# Fitting a helical minibinder to a MIP18 family-like protein

A glutamine on one of the target's helices sits at the heart of this binding site, where an arginine and three aromatic side chains of the starting binder meet it. The target is a MIP18 family-like domain-containing protein, and the binder is a 91-residue miniprotein that faces it with its second and third helices. Every structure and binding outcome here is computed, with no experiment behind it.

Target sequence: MKPTSENQMEELKGLIMTALEQVIDPELNIDIVNLGLVYAIELVDENRCVIKLTLTTMGCPLADTITNDIMTAMQSIPEITSTEVKLVWYPAWDTSRMSRYARIALGVR

Starting binder: SPEELRRAREFLRRFMRRMRREFREFLRRFRRNPFLTLYDFRELARRLFYEFVEEIKRRFGNSPAAREVLREFLLGFKRLTKETDREIEAQ

Co-folded model of the target and the binder:
Amino acid sequence: MKPTSENQMEELKGLIMTALEQVIDPELNIDIVNLGLVYAIELVDENRCVIKLTLTTMGCPLADTITNDIMTAMQSIPEITSTEVKLVWYPAWDTSRMSRYARIALGVR
Amino acid sequence: SPEELRRAREFLRRFMRRMRREFREFLRRFRRNPFLTLYDFRELARRLFYEFVEEIKRRFGNSPAAREVLREFLLGFKRLTKETDREIEAQ
């Protein structure tokens, strides 16, 4: 089940994004995609995915929880046999990265 | 195997019918209850997402049948949740 074309790769990334929308930040109760915490989804070797993730604050307990939830959600993507979550801190996160849904939900302009 | 794929697809069809039913029931409640929100819908959707993934893994493991129906589920899940999100936001 390997993606073999540009359209298949784009669809796979869309499915990954859908799976990541099921991962919530436990403090804000909004998913990590709408919060703008997913900086990149990189497909390596057709079966390996590197997800570049940031956090709104530097905290080890929150990072572990979200990382574990990402690993669980990625079980829904059959083409991906290996997922790596890399925490990145640049560029710094701010509320401009949030979707309209997230901004309304959290009362942010 | 062909039999395993048929069983996995039947499970998918039943689960999708249930999910559509639960989403319609949520919409009916949403229209009558001012305390329900888009967040409550997304929590319902998230619960069903993980339920399907766990059940497919339990029943079919990492078989080719499981992989095929997981892809079909994700496409349907994405489409149905977006449609329902839009109906909620239109309120």
């Amino acid at each position: 089940m390997k993606p073999t074309s540009e359209n298949q790769m784009e669809e796979l990334k869309g499915l990954i994004m859908t799976a990541l929308e099921q991962v919530i930040d436990p403090e804000l109760n909004i998913d990590i995609v709408n919060l703008g915490l997913v900086y990149a989804i990189e497909l390596v070797d057709e079966n390996r995915c590197v997800i570049k993730l940031t956090l709104t604050t530097m905290g080890c307990p929150l990072a572990d929880t979200i990382t574990n939830d990402i690993m669980t959600a990625m079980q829904s993507i059959p083409e991906i046999t290996s997922t790596e979550v890399k925490l990145v801190w640049y560029p710094a996160w701010d509320t401009s990265r949030m979707s309209r849904y997230a901004r309304i939900a959290l009362g942010v302009r | 195997s062909p039999e395993e794929l048929r069983r996995a697809r039947e499970f998918l069809r039943r689960f999708m019918r249930r999910m559509r039913r639960e989403f319609r029931e949520f919409l009916r409640r949403f229209r009558r209850n001012p305390f329900l929100t888009l967040y409550d819908f997304r929590e319902l959707a998230r619960r069903l997402f993980y339920e399907f993934v766990e059940e497919i893994k339990r029943r079919f493991g990492n078989s080719p049948a499981a992989r095929e129906v997981l892809r079909e589920f994700l496409l349907g899940f994405k489409r149905l949740t977006k449609e329902t999100d839009r109906e909620i936001e239109a309120q």

All substitutions are in the binder. Each trial is compared with the running best, initially the starting design.

## Trial 1: L74->F

Could L74->F give the binder a tighter predicted hold on the target?

Result: No, a much looser hold is predicted. On helix 3, the leucine rests against target L15 and S76. Phenylalanine keeps both and reaches T18, but contacts shift elsewhere. Binder R46 replaces Y50 in hydrogen bonding to the backbone of target Q22, binder L75 leaves target L15, and binder R42 gains a salt bridge to target D31. The larger ring may be unsettling the fit.

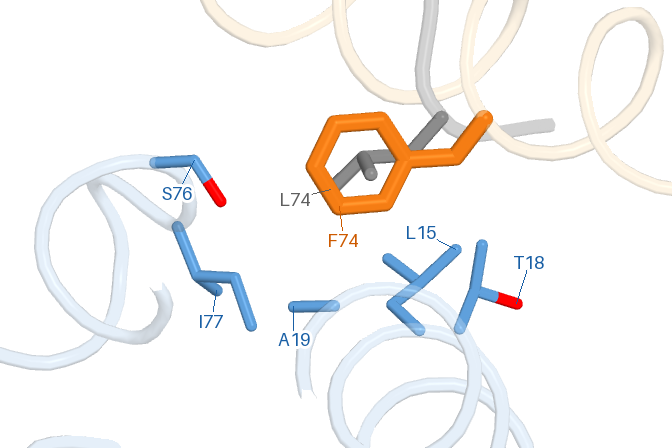
L74->F beside target L15, T18 and S76, with the old side chain gray, the new one orange and target residues blue. In every panel, a dashed line is a polar contact in that particular model; the description keeps to bonds found in a majority of the models.

## Trial 2: L74->G and K78->V

Is the variant with L74->G and K78->V worth pursuing for binding?

Result: No, it is predicted to bind far worse. Binder L74 normally meets target L15 and S76, while K78, a turn along helix 3, only grazes target G14 and T18. The variant cannot be placed reliably on the target. Glycine removes a hydrophobic side chain and tends to destabilize helices, a plausible cause, though valine may contribute.

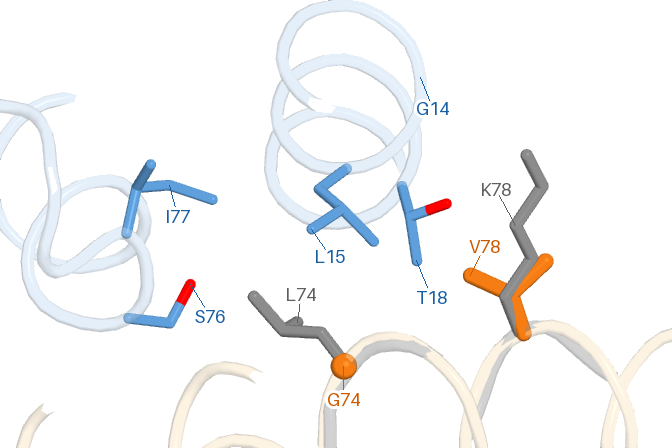
L74->G and K78->V, overlaid on the earlier pose, near target G14, L15, T18 and S76.

## Trial 3: Y39->H and L75->R

Could Y39->H with L75->R weaken the modelled interaction with the target?

Result: Unlikely; the pair is expected to strengthen it greatly. On helix 2, Y39 touches only target N29, whereas histidine also meets target Y101 and hydrogen bonds to it. On helix 3, arginine keeps the leucine's contact with target L15 and adds a salt bridge to E11, as suits a long side chain with a charged tip. Binder K78 also settles against target T18. Either substitution could drive the gain, and both enter the running best.

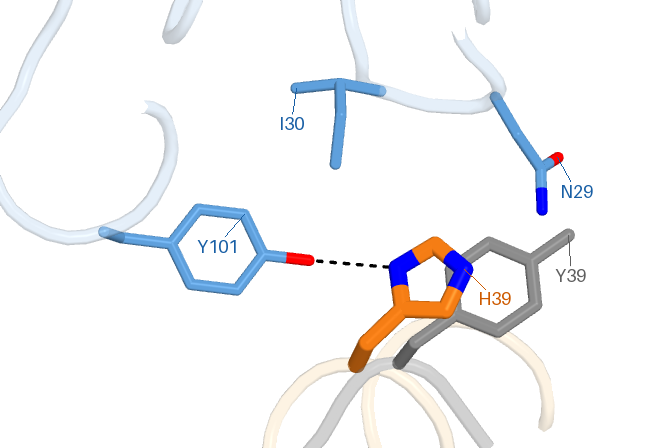
Y39->H with target N29, I30 and Y101.

## Trial 4: K78->H

What is the expected binding outcome of K78->H?

Result: Probably much diminished binding. The binder's lysine lies against target T18, and histidine keeps that contact while adding a hydrogen bond to the same residue. These contacts do not explain the decline, but they show that an extra hydrogen bond is no guarantee of a better design.

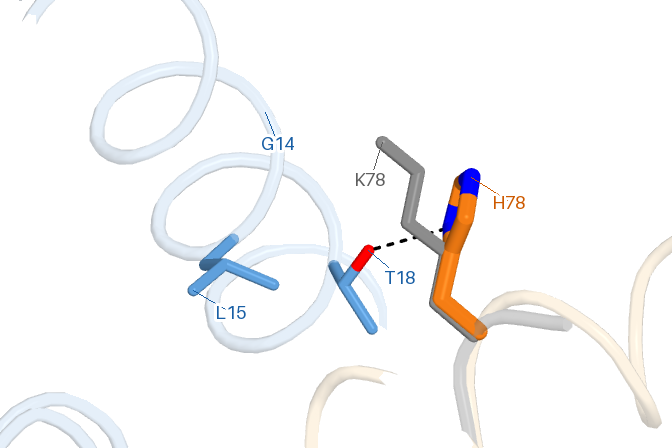
K78->H with target G14, L15 and T18.

## Trial 5: R46->S and F77->L

Is the variant with R46->S and F77->L predicted to be worse at binding than the running best?

Result: Yes, far worse in the prediction. R46 on helix 2 covers target Q22 and I24, and F77 on helix 3 covers target T18 and Q22. With both shortened, no dependable bound arrangement emerges. Stripping packing from two sides of the glutamine may be responsible, but the individual effects cannot be separated.

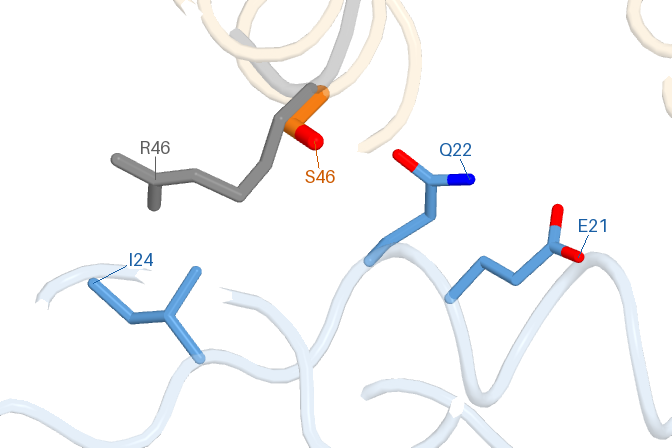
R46->S, overlaid on the earlier pose, near target E21, Q22 and I24.

## Trial 6: Y50->F

Does the Y50->F variant bind the target less well than the running best, as modelled?

Result: Yes, it is predicted to bind less well. This helix 2 tyrosine nestles against target Q22, T72 and A73 and hydrogen bonds to the Q22 backbone. Phenylalanine retains all three neighbors but lacks the hydroxyl and loses the bond. So small a change suggests that the bond itself is useful.

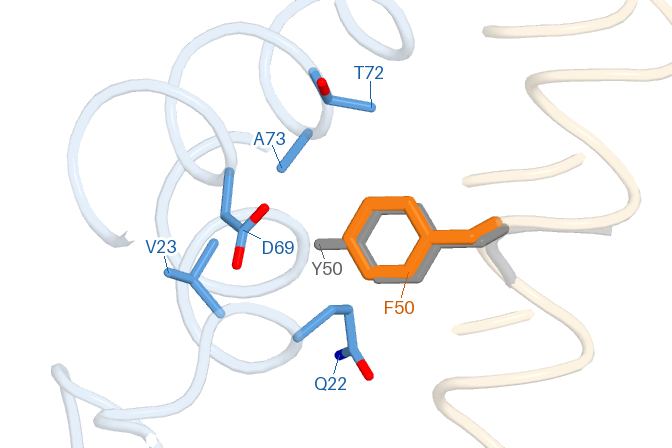
Y50->F with target Q22, T72 and A73.

## Trial 7: L38->F and R75->E

Could L38->F with R75->E give the binder a tighter predicted hold?

Result: No, the computed hold is looser. Position 38 on helix 2 touches target Y101 with either side chain, although binder K78's helix neighbor R75 fares differently: glutamate there keeps target L15 but forfeits the salt bridge to E11. Binder R42 also loses target Y101. Placing an acid near an acid is a likely cost, though the phenylalanine may share the blame.

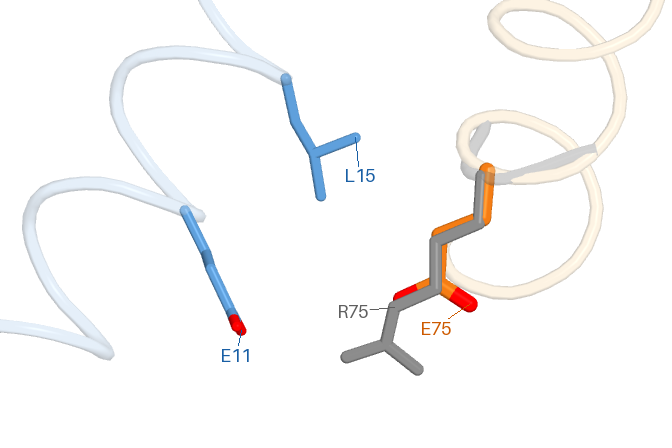
R75->E with target E11 and L15.

## Trial 8: A45->H

Is the A45->H variant worth pursuing for binding?

Result: No, its predicted binding is far worse. Both side chains at this helix 2 position merely brush target Q22. Yet binder Y50 loses its hydrogen bond to that residue's backbone, binder L74 leaves target I77, and binder R75 leaves target L15. The bulkier histidine may disturb how the helices sit.

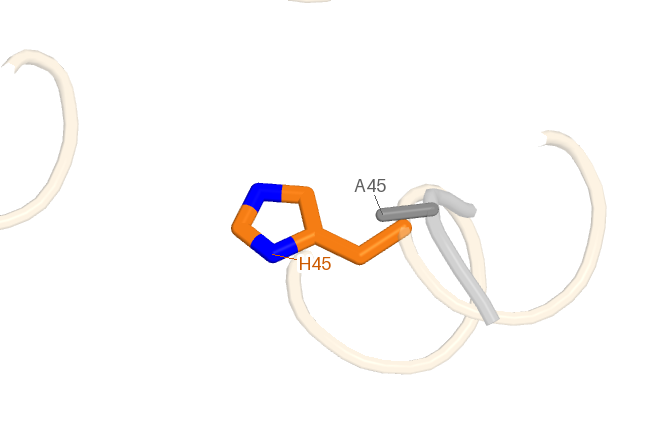
A45->H, with no target residue near enough to be drawn.

## Trial 9: R46->Q

Could R46->Q weaken the modelled interaction with the target?

Result: Yes, it is expected to weaken it severely. The arginine lies along target Q22 and I24. With glutamine, the binder adopts a different pose, in which this residue touches target W89 and hydrogen bonds to the backbones of L87 and W89. The arginine's reach or charge probably helps hold the original arrangement.

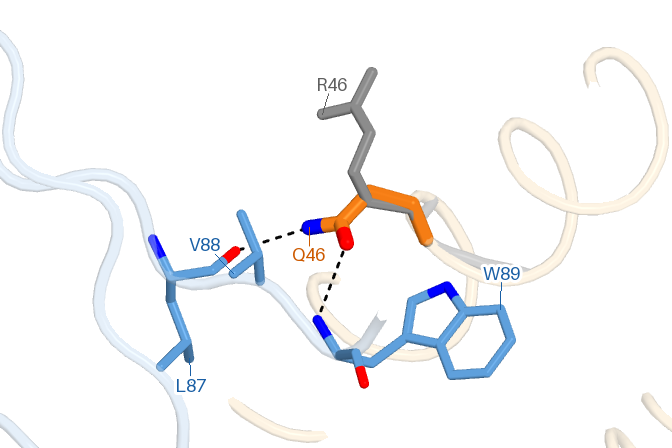
R46->Q near target L87, V88 and W89, with the earlier binder overlaid on the variant's pose.

## Trial 10: R42->K

What is the expected binding outcome of R42->K?

Result: Probably improved binding. At this helix 2 position, arginine and lysine both lean on target Y101. Lysine keeps the positive charge in a smaller end group, but the unchanged contact offers no clear reason for the gain. K42 joins the running best.

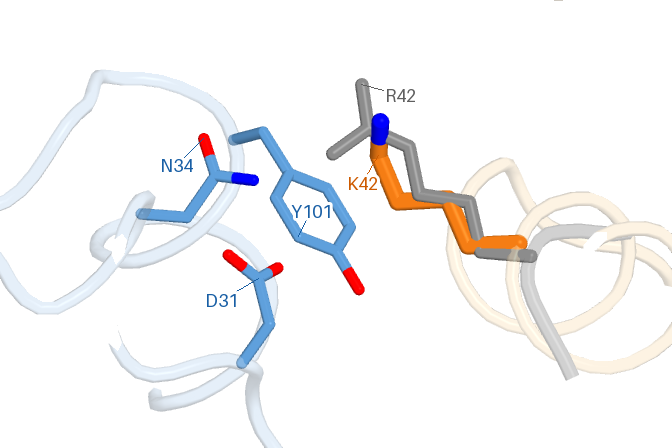
R42->K with target D31, N34 and Y101.

## Trial 11: E43->V and L70->I

Is the variant with E43->V and L70->I predicted to be worse at binding than the running best?

Result: Yes, it is computed to be much worse. E43 on helix 2 skims target N29, and valine finds no lasting partner. On helix 3, replacing L70 with isoleucine trades target P78 for S76. Binder F49 and L74 both lose target S76, and binder Y50 loses target A73. Both new residues branch close to the backbone, which may suit these helices poorly.

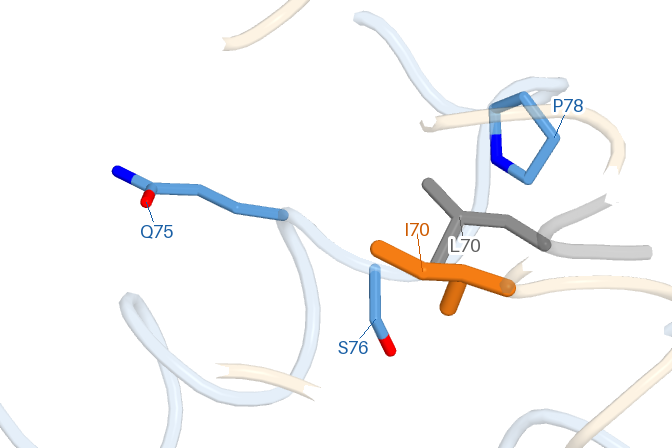
L70->I with target Q75, S76 and P78.

## Trial 12: L74->F and K78->R

Does the variant with L74->F and K78->R bind less well than the running best, as modelled?

Result: Yes, far less well by prediction. Phenylalanine keeps the leucine's contacts with target L15, S76 and I77, while binder position 78 moves from target T18 to G14. Binder F49 loses target S76, and binder Y50 loses target A73. Together with trial 1, this suggests the ring is too bulky, though the arginine may also matter.

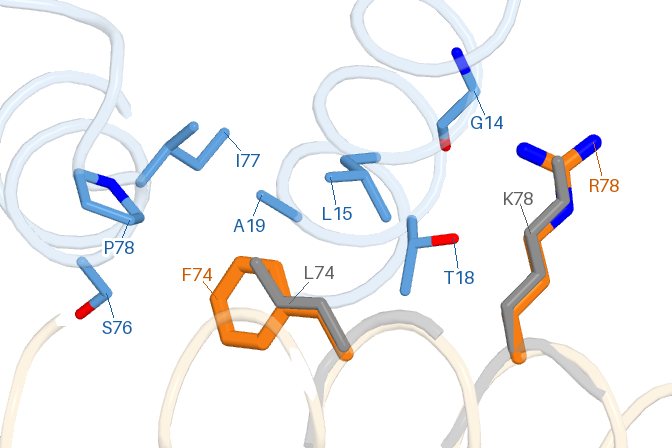
L74->F and K78->R with target G14, L15, T18, S76 and I77.

## Trial 13: F49->H and F77->Y

Could F49->H with F77->Y give the binder a tighter predicted hold?

Result: No, a far looser hold is expected. F49 on helix 2 spans target A19, Q22 and S76, whereas histidine keeps only Q22, adding a hydrogen bond to it. Tyrosine at binder position 77 retains target T18 but loses Q22. Binder Y50 also parts from target Q22 and A73, backbone bond included. One new polar contact apparently cannot replace the packing of this aromatic cluster.

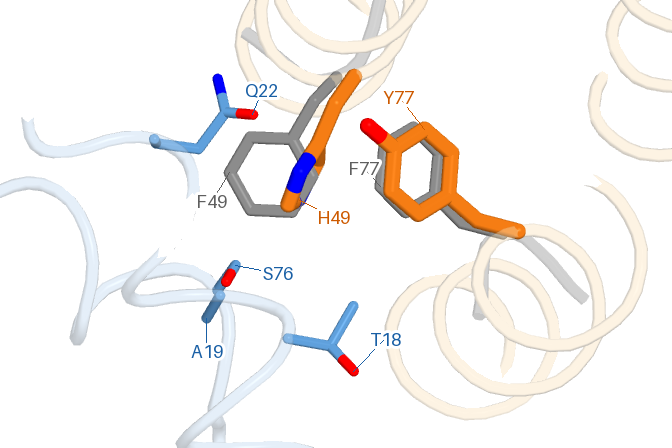
F49->H and F77->Y with target T18, A19, Q22 and S76.

## Trial 14: F77->Y

Is F77->Y alone worth pursuing for binding?

Result: No, it is predicted to bind worse. Tyrosine preserves the contacts with target T18 and Q22 and adds a hydrogen bond to Q22. Binder R71 gains packing against target E79, but binder Y50 loses target A73. Accommodating the hydroxyl may cost more than its bond returns. The steeper decline in trial 13 suggests that F49->H adds harm there.

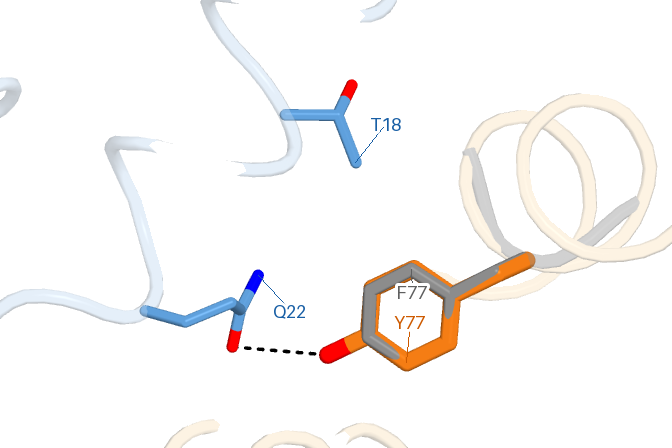
F77->Y with target T18 and Q22.

## Trial 15: V53->L and K78->H

Could V53->L with K78->H weaken the modelled interaction?

Result: Unlikely; the pair is predicted to strengthen it. Leucine on helix 2 keeps the valine's contact with target S76. Histidine keeps the lysine's contact with target T18, hydrogen bonds to it and also reaches L15. Binder F49, Y50 and R71 gain target A73, T72 and P78, respectively.

K78->H alone fares badly in trial 4, so its effect seems to depend on its surroundings, which now include binder L53 and K42. Both substitutions pass into the running best.

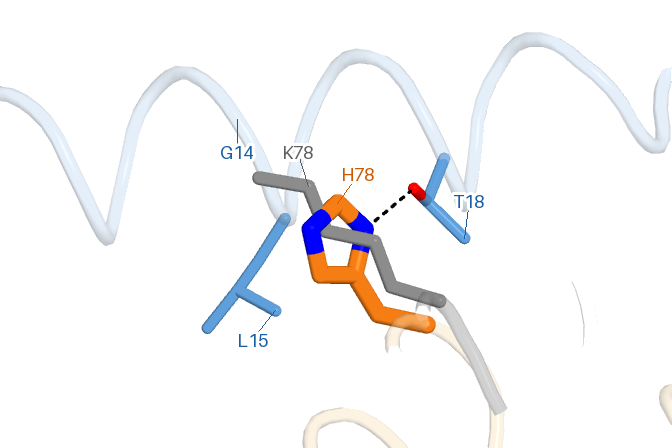
K78->H beside target G14, L15 and T18.

## Trial 16: L74->N and F77->N

What is the expected binding outcome of L74->N with F77->N?

Result: Probably sharply diminished binding. Binder N74 keeps target L15 but exchanges packing against S76 and I77 for a hydrogen bond to the S76 backbone. Binder N77 loses target Q22 and hardly reaches T18. Binder E43, F49 and Y50 each shed a contact, and binder D85 comes near the similarly charged target E21. Small polar residues seem poor replacements for this hydrophobic pair.

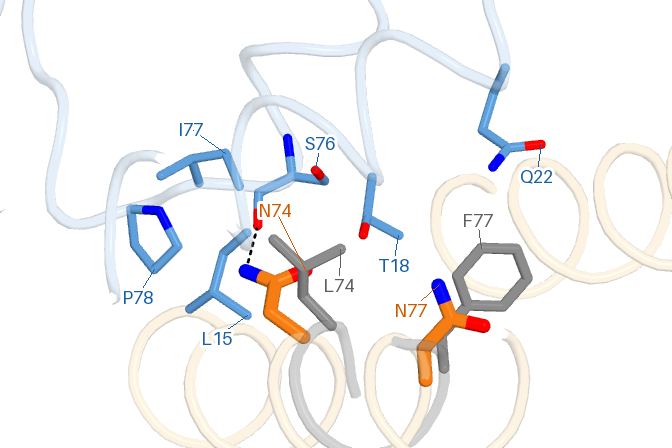
L74->N and F77->N with target L15, T18, Q22, S76 and I77.

## Trial 17: H39->V and R67->M

Is the variant with H39->V and R67->M predicted to be worse at binding than the running best?

Result: Yes, its computed binding is worse. The histidine touches and hydrogen bonds to target N29 and Y101, while valine only rests against Y101. On helix 3, methionine preserves the arginine's contact with target P78, but binder R75 loses a salt bridge to target E79. The missing polar contacts could explain the decline, though neither substitution is tested alone.

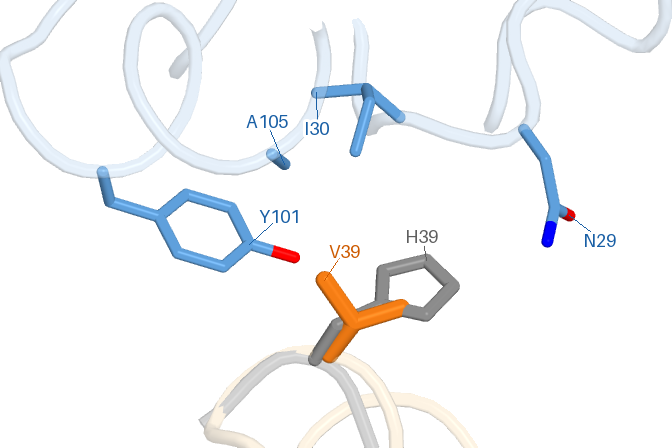
H39->V with target N29, I30, Y101 and A105.

## Trial 18: L38->A

Does the L38->A variant bind less well than the running best, as modelled?

Result: No, it is predicted to bind about as well. Alanine still touches target Y101, so the leucine's bulk seems dispensable. Binder H39 gains a hydrogen bond to the backbone of target N29 while giving up its earlier bonds to N29 and Y101 and its packing against N29. This region appears to tolerate some rearrangement, and the running best keeps L38.

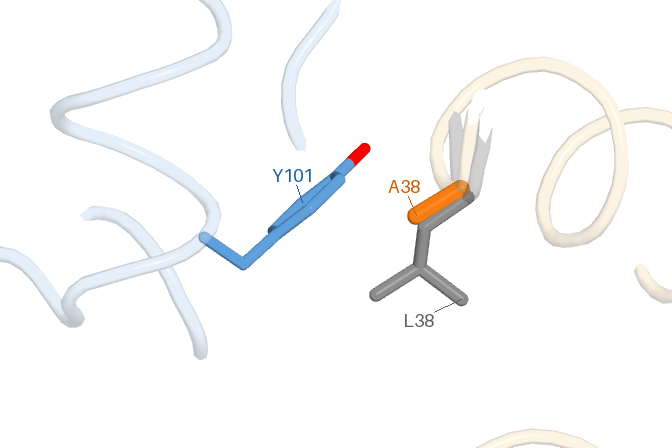
L38->A with target Y101.

## What does this target want from a binder?

The best design overall comes from trial 15 and carries Y39->H, R42->K, V53->L, L75->R and K78->H. Its interface is modelled with confidence, and its predicted binding is far better than that of the starting design.

Final binder: SPEELRRAREFLRRFMRRMRREFREFLRRFRRNPFLTLHDFKELARRLFYEFLEEIKRRFGNSPAAREVLREFLRGFHRLTKETDREIEAQ

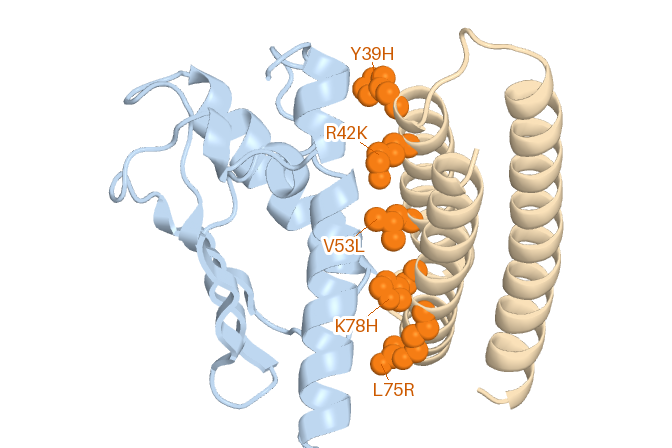
The final complex, with the target pale blue, the binder pale orange and side chains that differ from the start as orange spheres.

The predictions favor surrounding target Q22 with large binder side chains: arginine at 46, phenylalanines at 49 and 77, and a tyrosine at 50 that hydrogen bonds to the target backbone. Beside them, binder leucines at 53, 70 and 74 together cover target L15 and the stretch from S76 to P78.

Around this core, they favor matched polar groups. Binder R71 and R75 pair with the acidic patch of target E11 and E79, while binder H39, K42 and E43 meet target N29 or Y101. Binder H78 bonds to target T18, but is favored only in the design that also has L53 and K42. Binder position 38 accepts leucine or alanine.

The predictions argue against extra bulk at binder positions 45 and 74, a shorter side chain at 46, removing the hydroxyl at 50 or adding one at 77. Paired substitutions also cast doubt on an acid at 75 and on small or polar residues in the core. Above all, they favor preserving the packing around target Q22 and S76 over trading it for a new hydrogen bond.